Client: The target is a diguanylate cyclase from Paraburkholderia, possibly just one domain: MKGALSDRSLLSVAIIDLDDFKVINDHYGHPAGDRVLQNFAIEVSRQLRRTDLFGRLGGEEFAIFFPQTGREQAAGLIESILSSASVSKTQADQPRWTFSAGIDECGFDDTLSDLISRADAALYRAKRKGKGRVELAGSHSLTPA

The starting design is a 63-residue minibinder: SSFSLEELGALGVKIEEREEDGEKKTYVHLKLGPNNKRKEFEIEDEEEVKKFLEFLRELEERR

Here is the predicted structure of the unmutated complex.
């Protein structure tokens, strides 16, 4: 049997940062920023599978670990969350929010540090390309110098 | 699904349990390269700790 499309050796990580969170706090106050964090966490929890791990790295930074998932499938899950943020209509007095994400899958002989470092580099590219987007480490290698 | 301290160290991971106000909280320390600031995240739920350990086990099995 081919190592099927659900190959259990595939592991992915997403590193996520809420866009312009300091600006949200500065304009709307910290209670509004707290609501943004809560709404983000709710939307993530609604869409993650039971096997996925969601963790907070800092004030506006998060990580998701995707067992048995390649980076393109992981990106699809994150894109769905990002799309839902735009259709989760808030009242006119609530801030609109987006996030940027970087994703990669585990290569042969990777440490956790290696995987996270590549996802973090992809996150940096997402921010430089205008924020509000998901970047794969592989798309970096495909970009002309 | 347990790891020895040596096994976790080989994966660049240190897991620390703290007791705060009668509640057990779990922190994961990642030994990342010098340019990465991500060194700790909080895991409060025992089920989430199991998920993290399962992820680590699968990562180790690829090596």
């Amino acid at each position: 049997m081919k190592g099927a499309l659900s190959d259990r050796s595939l592991l992915s990580v997403a590193i996520i940062d809420l866009d312009d969170f300091k600006v949200i706090n500065d304009h709307y106050g910290h209670p509004a920023g707290d609501r943004v964090l809560q709404n983000f966490a709710i939307e993530v929890s609604r869409q993650l599978r039971r096997t996925d791990l969601f963790g907070r790295l800092g004030g506006e930074e998060f990580a998701i670990f995707f067992p048995q998932t390649g980076r393109e499938q992981a990106a699809g899950l994150i894109e769905s969350i990002l799309s839902s943020a735009s259709v989760s209509k808030t009242q006119a007095d609530q801030p609109r929010w987006t996030f940027s994400a970087g994703i990669d899958e585990c290569g042969f002989d990777d440490t956790l540090s290696d995987l996270i470092s590549r996802a973090d580099a992809a996150l940096y590219r997402a921010k430089r390309k205008g924020k509000g987007r998901v970047e794969l480490a592989g798309s970096h290698s495909l970009t002309p110098a | 699904s347990s790891f020895s301290l040596e096994e976790l160290g080989a994966l660049g991971v240190k897991i620390e349990e703290r007791e705060e106000d009668g509640e057990k909280k779990t922190y994961v320390h990642l030994k990342l390269g010098p340019n990465n600031k991500r060194k700790e995240f909080e895991i409060e739920d025992e089920e989430e700790v199991k998920k993290f350990l399962e992820f680590l086990r699968e990562l180790e099995e690829r090596r």

What is the site like?

Consultant: The target offers a hydrophobic patch, including L11, L53, L57, F65, L112 and I116, bordered by charged residues such as R50, E61 and D120. The binder covers it with its second helix and neighboring strands. All structures and outcomes here are computed, not measured, with each effect judged by comparing predicted interfaces.

Client: The first trial makes two binder mutations, V13→R and K51→E. V13 grazes target L112, and K51 hydrogen-bonds to the backbone of target R50.

Consultant: The pair scores far below the start, with no reliable pose. Glutamate cannot donate lysine's hydrogen bond, and arginine may suit the hydrophobic neighbor poorly. Either could be responsible.

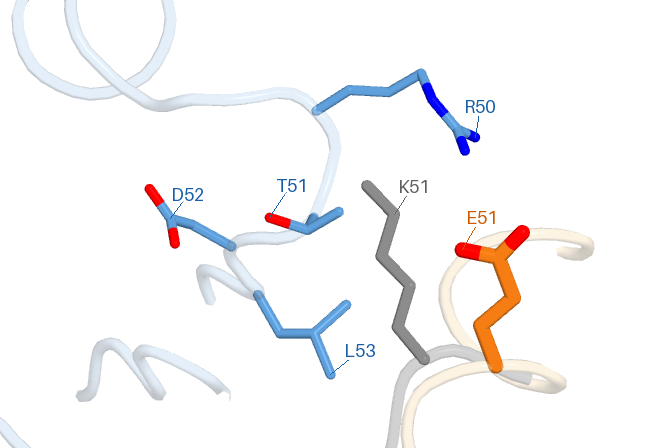
Binder K51→E near target R50, T51, D52 and L53, with the old side chain gray, the new one orange and target residues blue. In every panel, a dashed line is a polar contact in that particular model; a bond that most other predictions lack is treated as absent in the text.

Client: What about L5→E with E48→D? Binder L5 has no lasting target contact, while E48 rests against target L53.

Consultant: Together they are predicted to stabilize the complex, and they become the running best. E5 stays off the target and D48 still meets L53, so the contacts don't explain the gain.

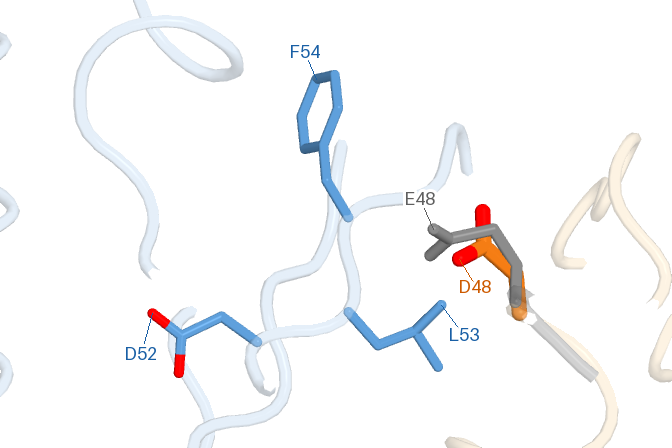
Binder E48→D beside target D52, L53 and F54.

Client: Next come G33→Y and F52→V. The backbone of binder G33 bonds to target S113, and F52, in the second helix, lies against target L53, F65 and L112.

Consultant: This scores far below the running best, and its placement is uncertain. Valine may leave a hydrophobic gap, or tyrosine may strain the glycine loop.

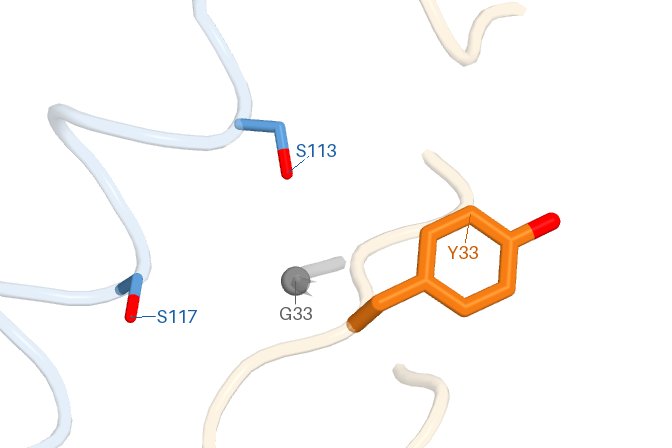
Binder G33→Y near target S113 and S117.

Client: And F52→I alone, at that same contact with target L53, F65 and L112?

Consultant: It is predicted to destabilize the complex severely, leaving no dependable pose. Isoleucine is hydrophobic too, so the phenyl ring's shape and reach probably matter.

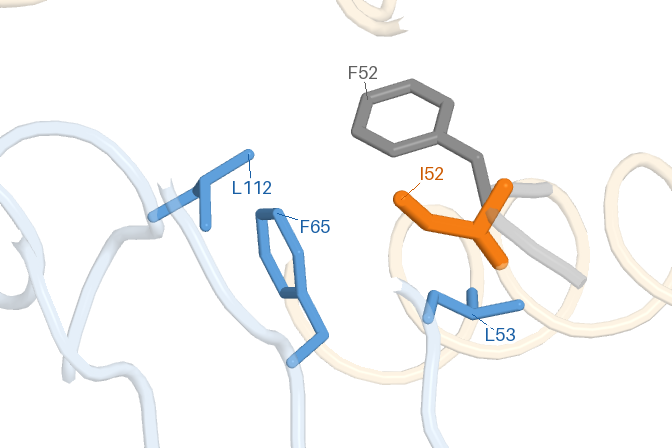
Binder F52→I among target L53, F65 and L112.

Client: How do R38→E and I43→L fare? Neither binder residue touches the target consistently.

Consultant: They score above the running best and are carried forward. E38 stays clear, but L43 reaches target L53 from its loop. Binder L30 also gains target L112, while F41 loses target L53 and R62 loses target L11. Leucine's different branching may fit better, though neither mutation is isolated.

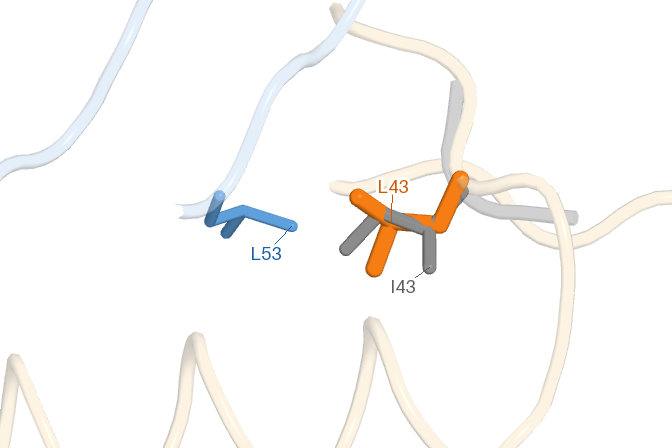
Binder I43→L next to target L53.

Client: Take L59→W with R62→Y. In the second helix, L59 contacts target L11, C106, T111 and L112, and R62 bonds to the backbone of target S9 and C106.

Consultant: The result falls far below the running best. W59 adds target D110 and L115, but Y62 makes neither hydrogen bond, and binder L30 and F55 lose target L112 and V13, respectively. Extra bulk may disturb the fit, or the missing bonds may outweigh the added packing.

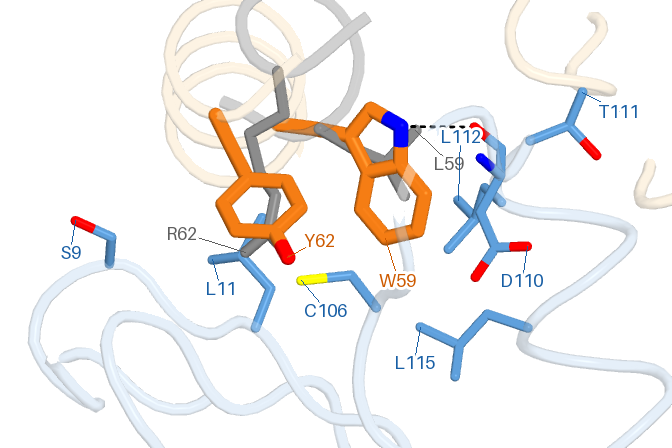
Binder L59→W and R62→Y with target S9, L11, C106, D110, T111, L112 and L115.

Client: What of K37→Y and F41→D in the third strand? K37 has no regular partner, and F41 covers target G55, L57 and F65.

Consultant: A large destabilization is predicted, and the binder finds no convincing position. Putting a charge against that hydrophobic surface is the likelier cause, although Y37 may contribute.

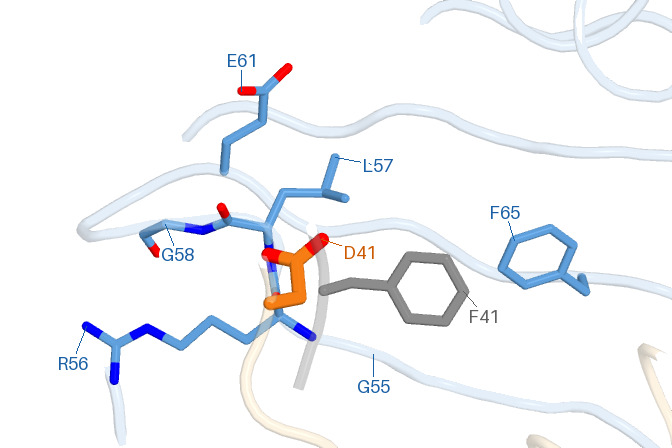
Binder F41→D, overlaid on the earlier design's pose, with target G55, R56, L57, G58, E61 and F65.

Client: Suppose K31→T accompanies F52→L. Binder K31 only brushes target S113, while F52 spans target L53, F65 and L112.

Consultant: That scores below the running best. T31 still brushes S113, but L52 keeps only L53, and binder L59 loses target T111. Leucine seems unable to bridge the patch.

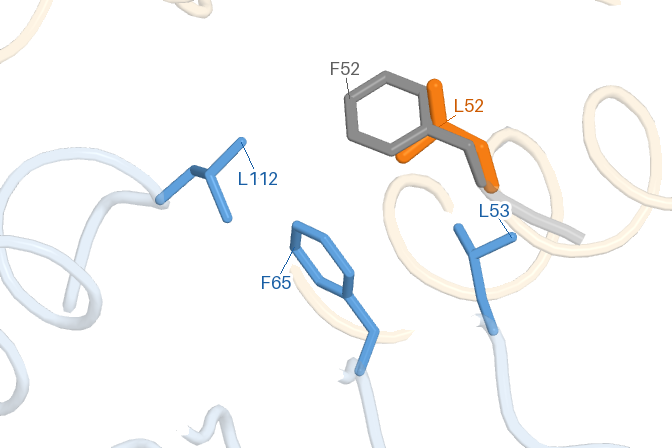
Binder F52→L beside target L53, F65 and L112.

Client: And F52→L with E40→I instead? Binder E40 just skims target R56 and L57.

Consultant: It also scores below the running best. I40 remains marginal, and L52 holds target L53 and F65 but misses L112. Binder F41 regains target L53, while L30 loses target L112. The shared leucine is the likely cause in both trials.

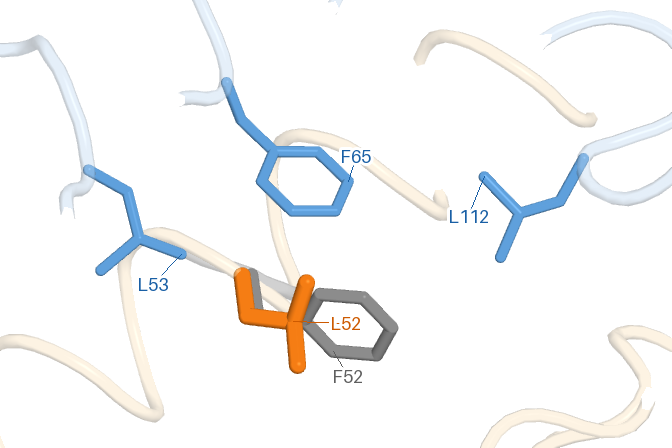
Binder F52→L, from the variant with E40→I, near target L53, F65 and L112.

Client: What does G33→S do? In the running best, this loop glycine hardly meets target S113.

Consultant: The score is essentially unchanged, so the mutation isn't kept. S33 makes a backbone hydrogen bond to S113. A small side chain appears tolerated, but a new bond doesn't guarantee a gain.

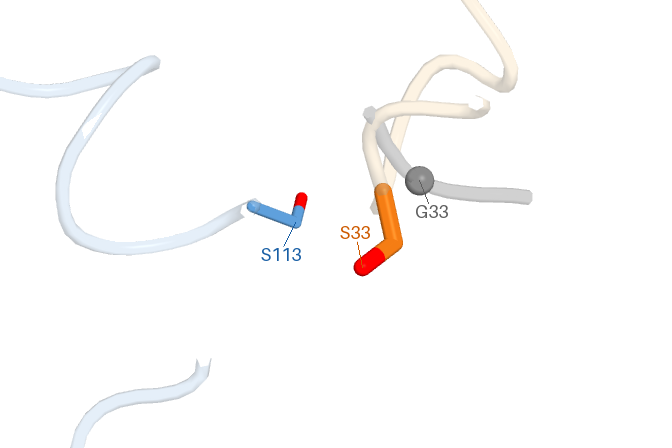
Binder G33→S beside target S113.

Client: Consider K31→Y with K39→T. Binder K31 grazes target S113. K39, in the third strand, lies across target L57 and I116 and forms salt bridges with E61 and D120.

Consultant: They are predicted to destabilize the complex greatly. Y31 still only grazes S113, and T39 retains just L57. Binder F41 picks up target L53, and L30 loses target L112. Short, neutral threonine cannot pair with the acids, which plausibly accounts for much of the drop.

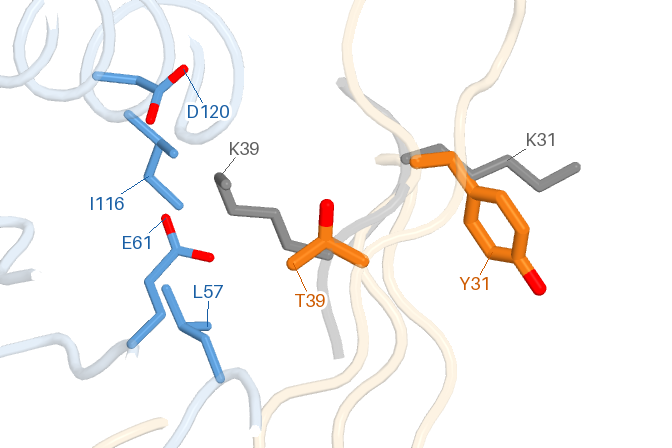
Binder K39→T and K31→Y with target L57, E61, I116 and D120.

Client: How about D48→M and F52→W? Both binder residues touch target L53, and F52 also meets target F65 and L112.

Consultant: This lands far below the running best, without a trustworthy pose. Tryptophan may be too large for the space, but methionine could also be responsible.

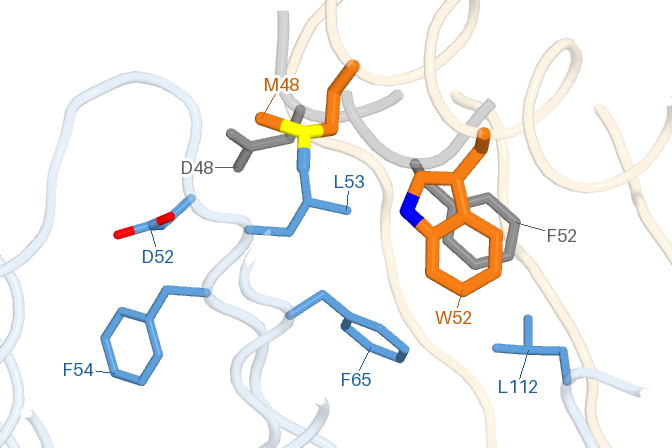
Binder F52→W and D48→M near target D52, L53, F54, F65 and L112.

Client: What happens with E42→P? Binder E42, in the third strand, shares a backbone hydrogen bond with target R56.

Consultant: Proline is predicted to stabilize the complex and joins the running best. P42 makes only slight contact with R56, and binder L30 loses target L112. However, binder L11 gains a backbone bond with target L112, binder V13 settles against that leucine, and the backbone of binder G33 bonds to target D120. Proline's rigidity may favor a slightly different seating that repays the lost bond.

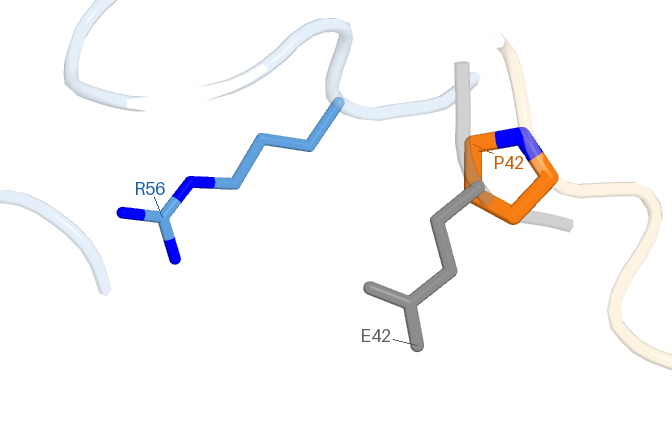
Binder E42→P beside target R56.

Client: Now D48→M with R62→T. Binder D48 touches target L53. R62 lies along target L11 and bonds to the S9 side chain and the S9 and C106 backbones.

Consultant: The pair scores far below the running best, and the pose is unresolved. Threonine is probably too short for those bonds, but M48 appears in two severe drops and remains a suspect.

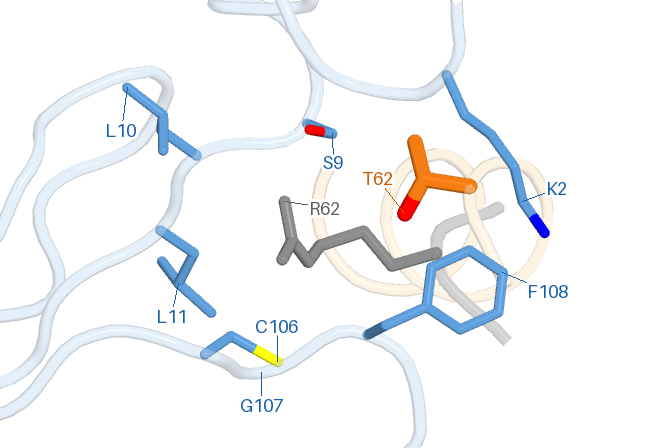
Binder R62→T near target K2, S9, L10, L11, C106, G107 and F108.

Client: And E40→M with R62→M? Binder E40 skims target R56 and L57, and R62 has those same hydrogen bonds.

Consultant: Destabilization is predicted. M40 stays peripheral, while M62 lies against target S9, L11 and C106 without bonding. Binder G33 loses its bond to target D120, and F41 loses target L53 and A63. Methionine seems to supply arginine's reach but not its hydrogen-bond donors.

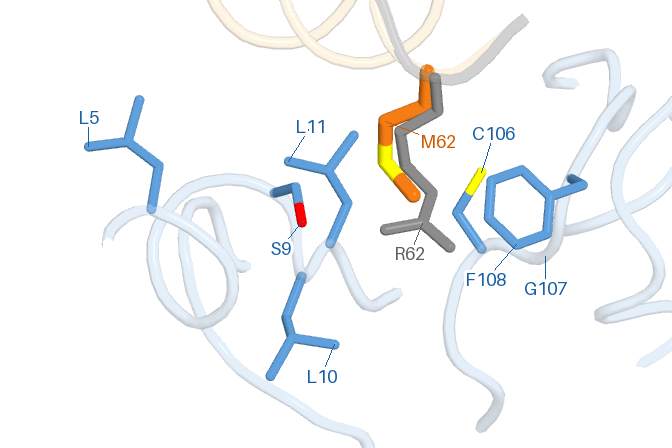
Binder R62→M near target L5, S9, L10, L11, C106, G107 and F108.

Client: What about F55→Y and L59→H in the second helix? F55 contacts target L11, V13, F65, F66 and P67, and L59 contacts target L11, C106 and L112.

Consultant: They score far below the running best, with no credible placement. Both bring polar groups into hydrophobic surroundings, which is probably costly, though their effects can't be separated.

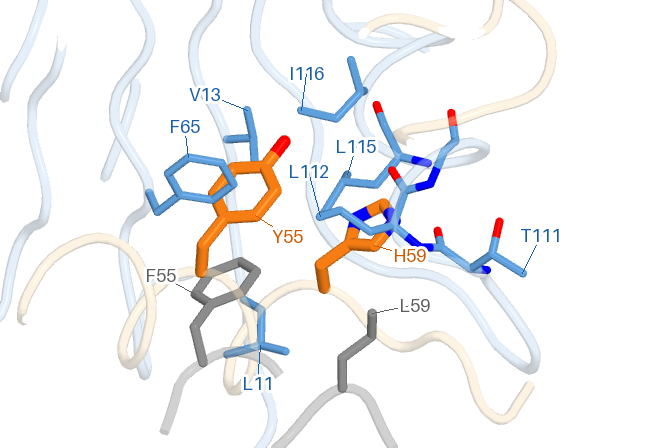
Binder F55→Y and L59→H, overlaid on the earlier design's pose, with target L11, V13, F65, T111, L112, S113, L115 and I116.

Client: And F52→V by itself, where the ring meets target L53, F65 and L112?

Consultant: It is predicted to destabilize the complex sharply, and no firm pose emerges. Valine, probably too short to span those residues, could thus explain the earlier drop without G33→Y.

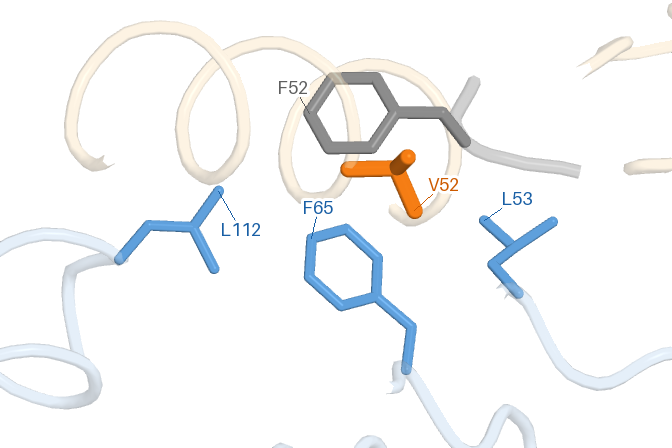
Binder F52→V among target L53, F65 and L112.

Client: Which design comes out best?

Consultant: The one carrying L5→E, R38→E, E42→P, I43→L and E48→D. It scores far above the start and has a confidently predicted interface: SSFSEEELGALGVKIEEREEDGEKKTYVHLKLGPNNKEKEFPLEDEEDVKKFLEFLRELEERR

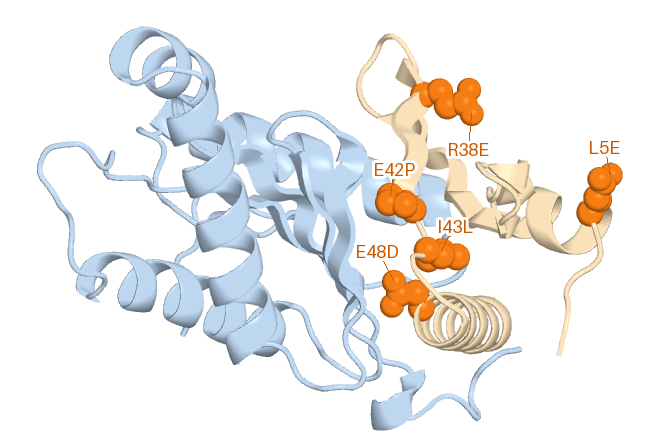
The final complex, with the target pale blue, the binder pale orange and side chains that differ from the start as orange spheres.

Client: So what does this target want from a binder?

Consultant: The predictions favor a closely fitted hydrophobic core. The clearest case is phenylalanine at binder position 52, spanning target L53, F65 and L112. Paired mutations also support keeping binder F41 against target L57 and F65, and F55 and L59 over target L11.

At the rim, they favor long, positive side chains: binder K39 pairing with target E61, K51 bonding to the backbone of target R50, and R62 bonding to target S9 and C106. That evidence also comes from pairs.

The predicted gains arise outside the core, from proline at binder position 42 and from the pairs that place L43 and D48 beside target L53. The predictions argue against smaller aliphatic residues at 52 and, less directly, against extra bulk or polar groups in the core and the loss of the rim's hydrogen-bond donors.